Designing a nanobody against a SnoaL-like protein

How can a binder satisfy a surface where oily and charged side chains lie side by side? This site on a SnoaL-like domain-containing protein from Actinomycetes mixes leucine, valine and phenylalanine, which favor burial, with arginine, lysine and glutamate, which need water or polar partners.

Target sequence: MTDALVIEQYYAILDSGRIDDAVALLDEQIQFAIVLPGTVRRGHSRADMLSYLRGRPPVDRRHVLLRTSRAGDVQFAYGSVVENETKTTGYFLAAMHLDADGGIDAYEVSFDTEFSILSKELAHDTRD

Starting nanobody: QVQLVESGGGLVQPGGSLRLSCAASGRLDDDESENWVRQPPGKGLEWVSGIDSADDRKTYADSVEGRFTIIRDNDKKMVYLQMTSLKTEDTAVYYCARTLGFFWDVDYEGQGTQVTVSS

The two are predicted to dock like this:
């Protein structure tokens, strides 16, 4: 647990509904891109990210991190998004660059609603 | 491609009422939720209300609950926001937006509709 990646911490705080605490991990001048089907949302500040997150409908959303990795000052996650406890709504690939102080100063995430690079058994973690 | 066009904004006194309309050029289908999002002067975006396409479940931000009602009319391909008991802090440009699964998009090329609440 002492070795938790910053990208893991970010999603855990974000998924708990503490948006202000999650964005506090970001550098004030963070550069980001959120790649969605058909569009890309870009921002250049912590305030831009906060505006994006507060503009979204509040839903019970959890990022299930299926694979994580670190290469120097860059951290990666691949996972699924689960809404309302049971519905997998898509898959994401994210990367974060960390500055010398450990703050996130660049972030990119992309989403795909149907495709996973992992098998169904790993990508679908619903037990009803 | 579906386009969303907002209308119905205007100048209204505090305590007044206004109904915003959102016309969809394509089909409103079961996989999408319709939402209202606003941007007050000099501030970032703020989600206001949504309606789930599958079960018509309505949700509201705390600041508008009890005063605003979201309405969907599938036959007319319209979504409305009925606003009552308006306050000066409701002054904003209002946009409608769709969510696709776990994400949402606001049409940056749309102009939105201005609501101004003042004496």
């Amino acid at each position: 647990m002492t070795d938790a990646l910053v990208i893991e911490q970010y999603y855990a705080i974000l998924d708990s509904g503490r948006i202000d605490d999650a964005v506090a991990l970001l550098d004030e001048q963070i550069q980001f891109a959120i790649v969605l089907p058909g569009t890309v949302r870009r921002g250049h500040s912590r305030a831009d990210m906060l505006s994006y997150l507060r503009g979204r409908p509040p839903v019970d959303r959890r990022h299930v991190l299926l694979r994580t990795s670190r290469a120097g000052d860059v951290q990666f996650a691949y996972g699924s998004v689960v809404e309302n406890e049971t519905k997998t709504t898509g898959y994401f690939l994210a990367a974060m660059h960390l500055d010398a102080d450990g703050g996130i100063d660049a972030y990119e995430v992309s989403f795909d609603t149907e495709f996973s690079i992992l098998s169904k058994e790993l990508a679908h973690d619903t037990r009803d | 491609q579906v386009q969303l066009v907002e209308s119905g904004g205007g100048l209204v006194q505090p305590g007044g009422s206004l109904r915003l309309s959102c016309a969809a050029s394509g089909r409103l289908d079961d996989d999408e939720s319709e939402n209202w999002v606003r941007q007050p002067p000099g501030k970032g975006l703020e989600w206001v209300s949504g309606i789930d396409s599958a079960d018509d479940r309505k949700t509201y931000a705390d600041s508008v609950e009890g005063r605003f009602t979201i309405i969907r009319d599938n036959d007319k391909k319209m979504v409305y926001l009925q606003m009552t008991s308006l306050k000066t802090e409701d002054t904003a440009v209002y946009y409608c937006a769709r969510t696709l699964g776990f994400f949402w998009d606001v049409d940056y090329e749309g102009q939105g509709t201005q609501v101004t609440v003042s004496s």

Every judgment of binding here comes from scoring the interface of a predicted structure, so neither structures nor outcomes are measured. Numbering is sequential along each chain, not by an antibody scheme, and residues belong to the binder unless assigned to the target.

Initially, framework residues Leu45 and Trp47 hydrogen-bond to target Ser51 and Arg54. In the third binding loop, CDR3, Phe102 lies against target Val81, Thr89, Phe111 and Thr113, while Phe103 meets target Leu36. Each variant is built from and compared with the working design, the best so far.

What does Trp104Asn/Tyr108Asp do in CDR3?

Prediction: Computed binding goes up, and this becomes the working design. Asn104 keeps tryptophan's contact with target Arg56. Where Tyr108 rested against target Arg41, Asp108 forms a salt bridge, and Gly101 gains a backbone hydrogen bond to target Glu83. Charge pairing plausibly helps, though neither replacement is tested alone.

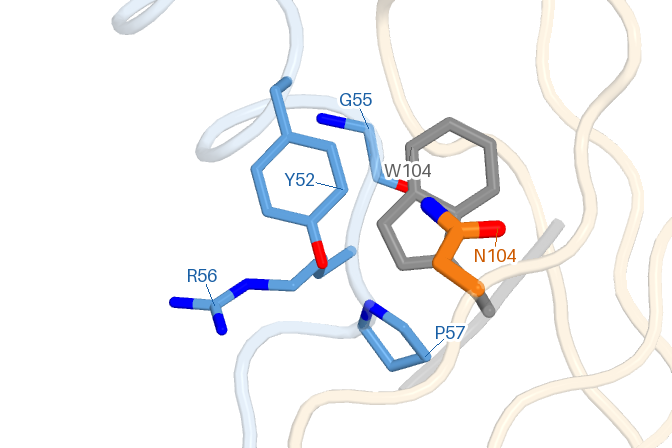
Trp104Asn near target Tyr52, Gly55 and Arg56, with the old side chain gray, the new one orange and target residues blue. Here and below, any dashes link polar atoms that lie close in one sampled model; the text counts only contacts that most of the models share.

How does Asp29Phe/Ala54Asp/Phe102Ala, spanning all three loops, fare?

Prediction: The score is about level, and the working design stays. Positions 29 and 54, previously free, only graze the target. Ala102 trades the ring's contacts with target Val109 and Phe111 for target Arg61 and Val81. Phe103 gains packing, which may compensate.

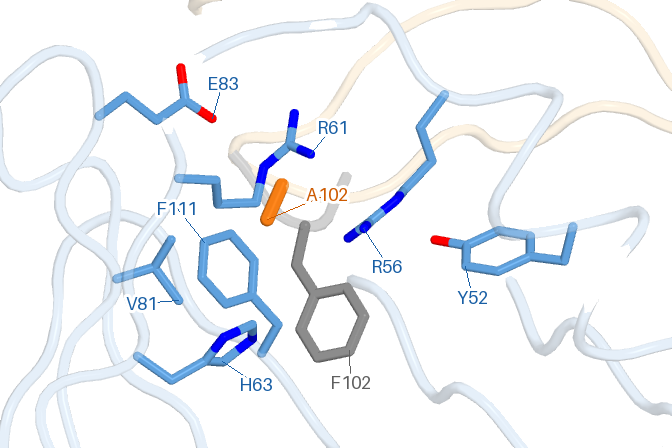
Phe102Ala among target Tyr52, Arg61, Val81 and Phe111.

What if CDR3 side chains shrink through Leu100Thr/Phe102Ala/Asn104Ser?

Prediction: Computed binding is essentially unchanged, so nothing is kept. Thr100 retains target Thr113 but loses target Thr89, Ala102 again meets target Arg61 and Val81, and Ser104 only brushes target Arg56, where asparagine packed. The loop apparently tolerates this smaller set.

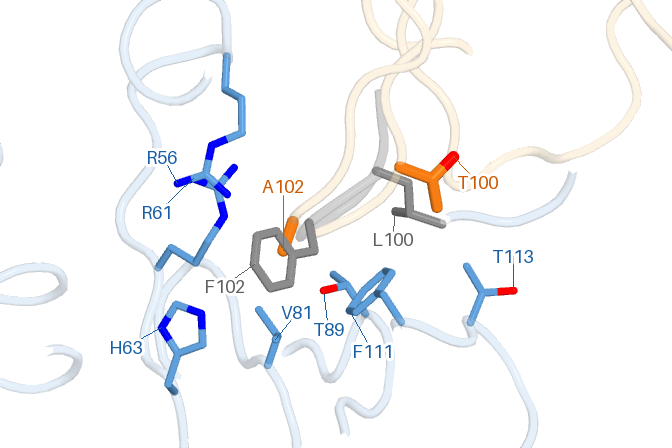
Phe102Ala and Leu100Thr with target Arg61, Val81, Thr89 and Thr113.

What comes of the neighboring pair Phe102Ala/Phe103Tyr?

Prediction: The modelled interface improves, and both replacements carry forward. Ala102 leaves target Val109 and Phe111, while Tyr103 gives up target Pro37 and spreads across the target's hydrophobic strand residues Ile34, Leu36, Val109 and Phe111. Since earlier Ala102 variants bring no gain, tyrosine may be exploiting the room alanine leaves.

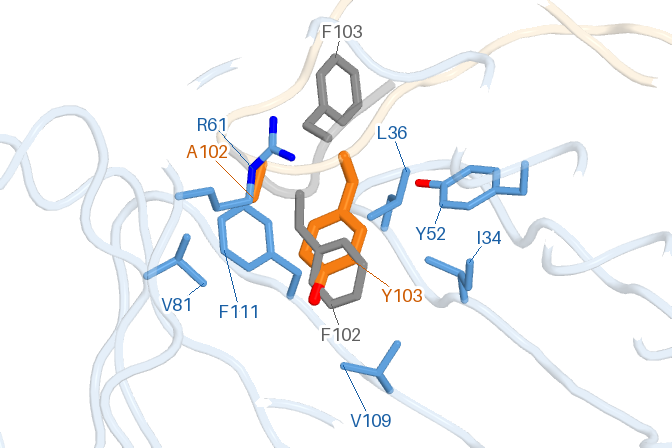
Phe102Ala/Phe103Tyr beside target Ile34, Leu36, Val81, Val109 and Phe111.

Does Ser33Asp/Glu34Met, at the end of CDR1, matter?

Prediction: The predicted effect is negligible, and the pair is set aside. Neither position holds a lasting contact with the target before or after.

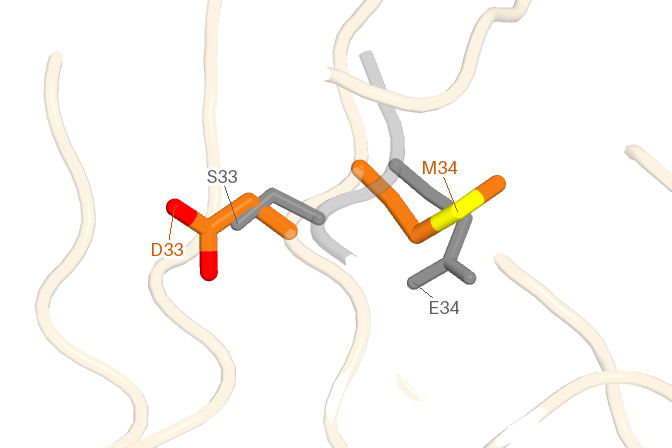
Ser33Asp/Glu34Met, with no target residue near enough to draw.

What follows from Tyr103Phe/Asp107Ile in CDR3?

Prediction: Computed binding goes down sharply, so the working design stands. Of tyrosine's partners, Phe103 keeps only target Phe111, and Asn104 loses hydrogen bonds to target Tyr52 and Gly55. Position 107 skims target Arg41 either way. The hydroxyl may help seat the ring beside Ala102, but removing the charge at 107 could also contribute.

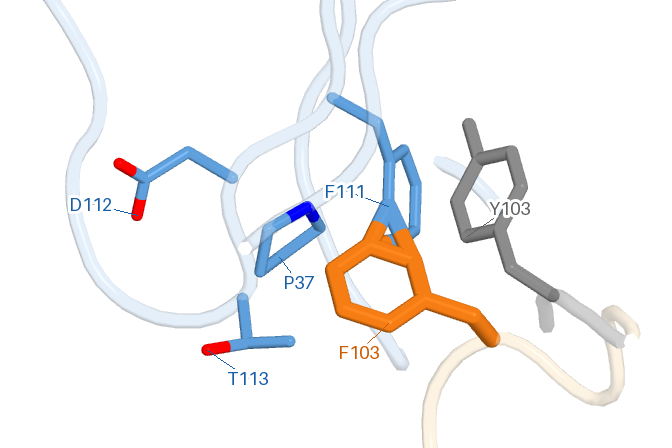
Tyr103Phe near target Pro37 and Phe111, with the old binder overlaid on the new pose.

How does Ala102Leu/Tyr103Phe/Asn104Ser compare?

Prediction: It is superior by the score and becomes the working design. The pose shifts. Leu102 keeps alanine's contact with target Val81, adds target Phe111 and makes a backbone hydrogen bond to target Tyr52. Phe103 settles against target Pro37 and Phe111, while Ser104 gives up asparagine's hydrogen bonds. The bond from Gly101 to target Glu83, absent in the previous working design, returns. Leucine's hydrophobic bulk may support an arrangement that no longer needs tyrosine.

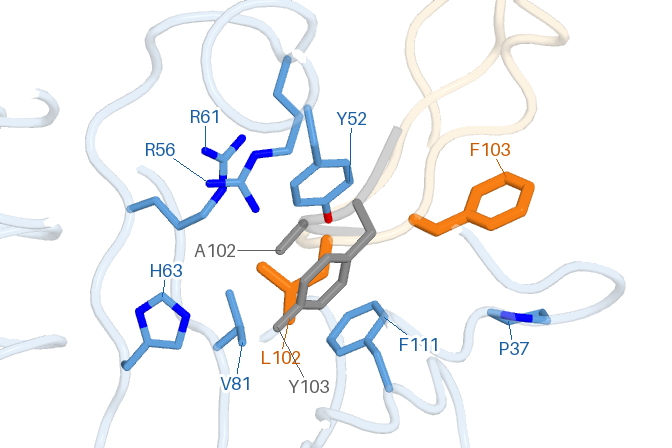
Ala102Leu and Tyr103Phe with target Pro37, Tyr52, Val81 and Phe111.

What happens with the more polar Ala54Glu/Leu100Thr/Leu102His?

Prediction: This is a far poorer predicted binder and is dropped. Glu54 gains a salt bridge to target Lys87, and His102 hydrogen-bonds to target Arg56 and His63, but the loop's links to target Tyr52, Glu83 and Thr89 disappear. The new bonds may not repay the cost of stripping water from histidine.

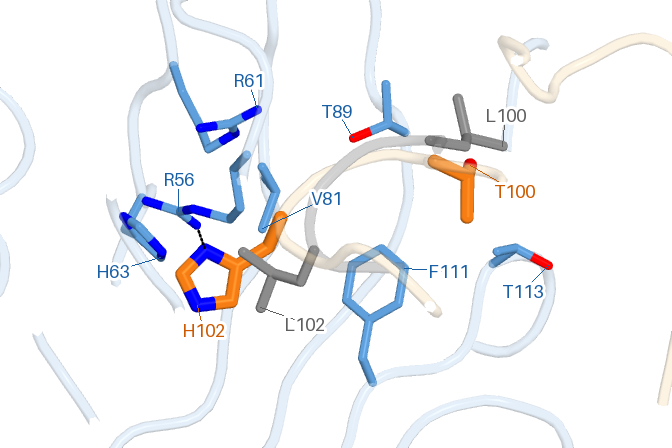
Leu102His and Leu100Thr near target Arg56, His63, Thr89 and Thr113.

Where does Leu100Lys/Ser104Val/Asp108Tyr lead?

Prediction: The predicted effect is strongly negative, and nothing carries forward. No reliable pose emerges, so new contacts cannot explain it. Removing the leucine against target Thr89 and Thr113, and the acid paired with target Arg41, is plausibly costly.

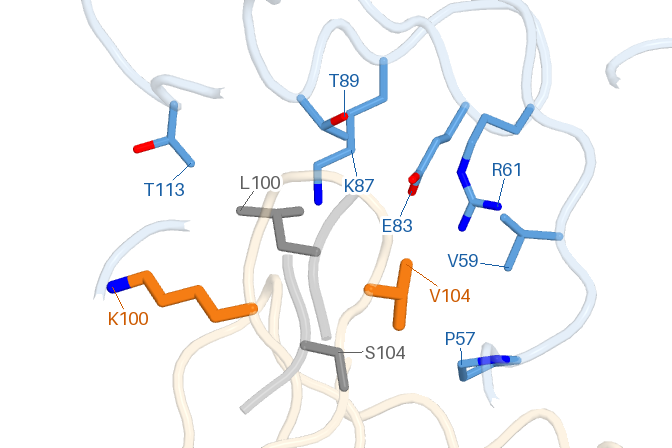
Leu100Lys and Ser104Val with target Arg61, Glu83, Thr89 and Thr113.

And what of Leu100Lys/Leu102Asn?

Prediction: The modelled interface deteriorates greatly, so both leucines stay. Lys100 loses target Thr89. Asn102 hydrogen-bonds to target Arg56 and His63 but leaves target Val81. As with histidine, polar bonds seem a poor exchange for hydrophobic packing, although lysine may share the blame.

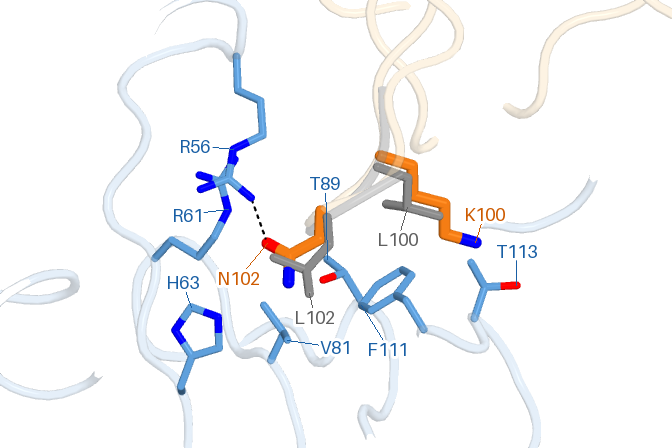
Leu100Lys/Leu102Asn beside target Arg56, His63, Val81 and Thr89.

What if acids in CDR1 and CDR3 turn aromatic, in Asp31Tyr/Asp108Tyr?

Prediction: The variant is far inferior by the score and is discarded. Tyr31 loses the backbone hydrogen bond to target Lys87, and Tyr108 offers target Arg41 a glancing touch instead of a salt bridge. The pose shifts, with Leu100 and Gly101 losing their partners. Either acid could be helping to orient the binder.

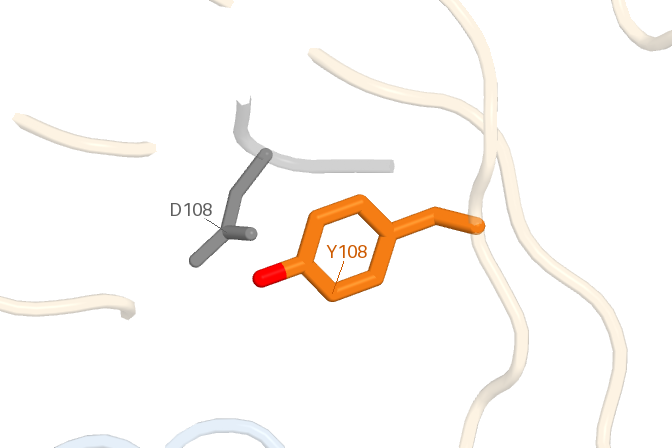
Asp108Tyr, with the old binder overlaid on the new pose and no target residue within drawing range.

How does the design respond to Asp31Asn/Thr99Ala/Gly101Leu?

Prediction: Computed binding goes down steeply, and the working design remains. The original residues contact target Lys87, Pro57 and Glu83, respectively, but the variant cannot be placed with confidence. Glycine may permit a close approach or backbone shape that leucine cannot.

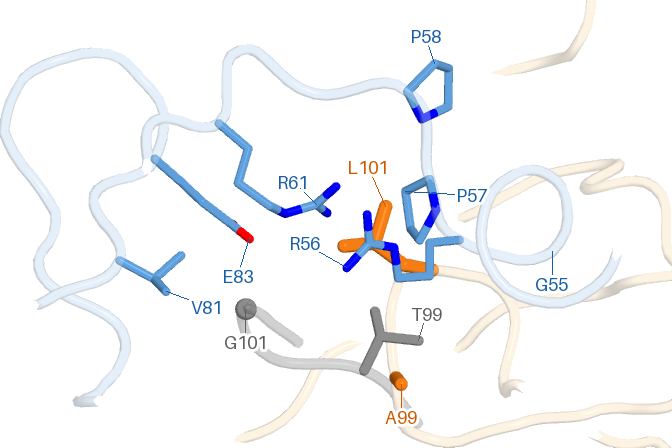
Gly101Leu and Thr99Ala, overlaid on the earlier pose, near target Pro57, Arg61 and Glu83.

What is the effect of Leu100Asp/Gly101Thr/Phe103Trp, all in CDR3?

Prediction: It is a much poorer predicted binder and is not adopted. Its pose is uncertain, leaving the cause open. Charge replaces packing at 100, a branched residue replaces glycine, and a larger ring may crowd target Pro37 and Phe111.

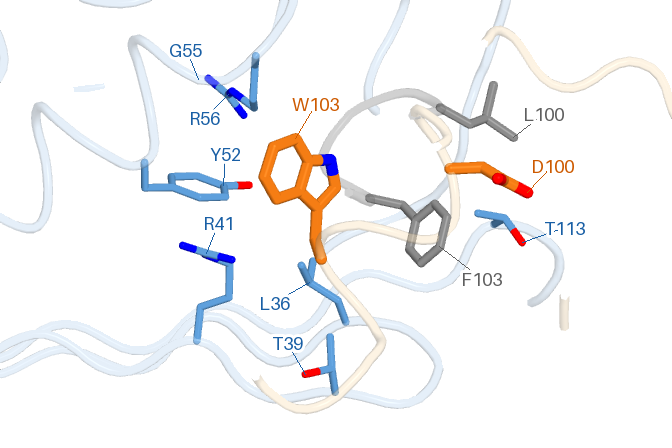
Phe103Trp and Leu100Asp, overlaid on the earlier pose, with target Leu36, Tyr52 and Thr113.

What does Asn35Gln/Gly101Lys, in the framework and CDR3, bring?

Prediction: The predicted effect is large and negative, so neither is retained. Asn35 only grazes target Pro57, whereas Gly101 bonds to target Glu83. Lysine could in principle pair with that glutamate, yet no dependable pose forms, again suggesting little room at 101.

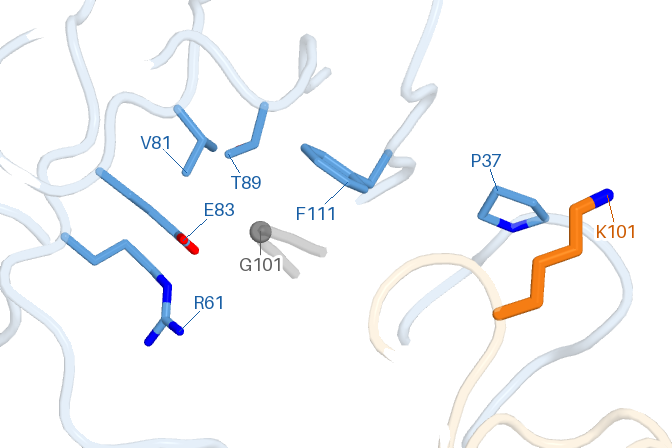
Gly101Lys, overlaid on the earlier pose, near target Arg61, Val81 and Glu83.

How does Asp31Thr/Phe103Tyr perform with leucine at 102?

Prediction: Computed binding holds roughly steady, and the working design is unchanged. In a shifted pose, Tyr103 reaches target Ile34, Leu36 and Val109 and hydrogen-bonds to target His63. Backbone bonds from positions 31, 101 and 102 to target Lys87, Glu83 and Tyr52 vanish, so gains and losses appear to cancel.

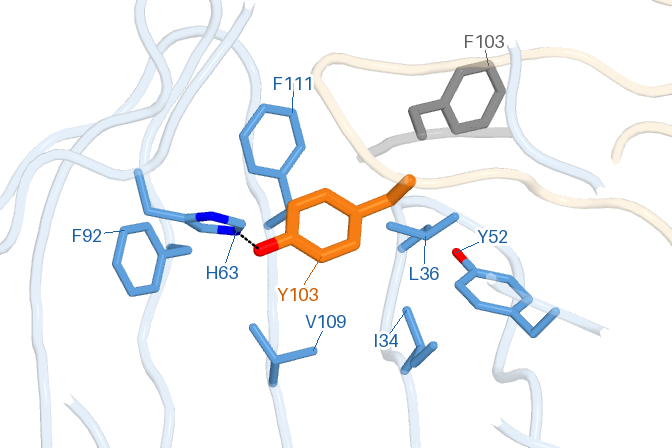
Phe103Tyr among target Ile34, Leu36, His63, Val109 and Phe111.

What results from Leu100Asp/Leu102Pro?

Prediction: The variant is markedly inferior by the score and is rejected. It has no trustworthy pose to interpret. Aspartate probably suits leucine's packing site poorly, while proline restricts the backbone at a position that had bonded to target Tyr52.

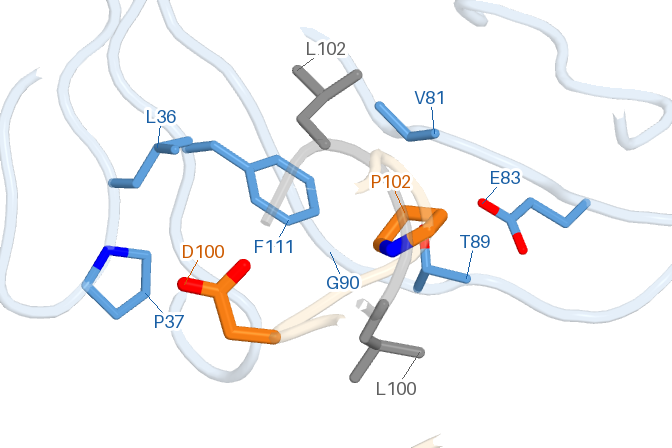
Leu100Asp/Leu102Pro, overlaid on the earlier pose, near target Val81, Thr89 and Phe111.

The best design overall carries Phe102Leu/Trp104Ser/Tyr108Asp relative to the start. It is a far better predicted binder, with a confidently modelled interface.

Final sequence: QVQLVESGGGLVQPGGSLRLSCAASGRLDDDESENWVRQPPGKGLEWVSGIDSADDRKTYADSVEGRFTIIRDNDKKMVYLQMTSLKTEDTAVYYCARTLGLFSDVDDEGQGTQVTVSS

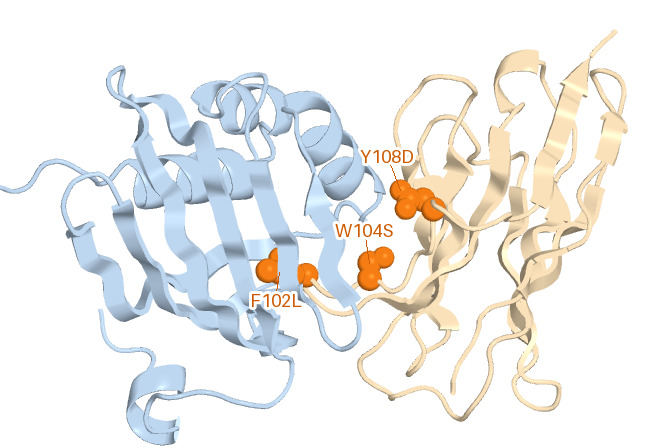
The final complex, with the target pale blue, the binder pale orange and side chains that differ from the start as orange spheres.

The predictions favor a hydrophobic CDR3 held by polar anchors: Leu100 against target Thr89 and Thr113, Gly101 bonded to target Glu83, Leu102 against target Val81 and Phe111, and phenylalanine or tyrosine at 103. A small polar residue suffices at 104, and an acid at 108 complements target Arg41. Backbone hydrogen bonds join Asp31, Leu45, Trp47 and Val106 to the target, with Trp47 also covering target Gly55 through Pro58.

Although the evidence comes from combined replacements, the predictions argue against charge at 100, anything larger than glycine at 101, polar residues or proline at 102, and exchanging the acid at 108 for tyrosine.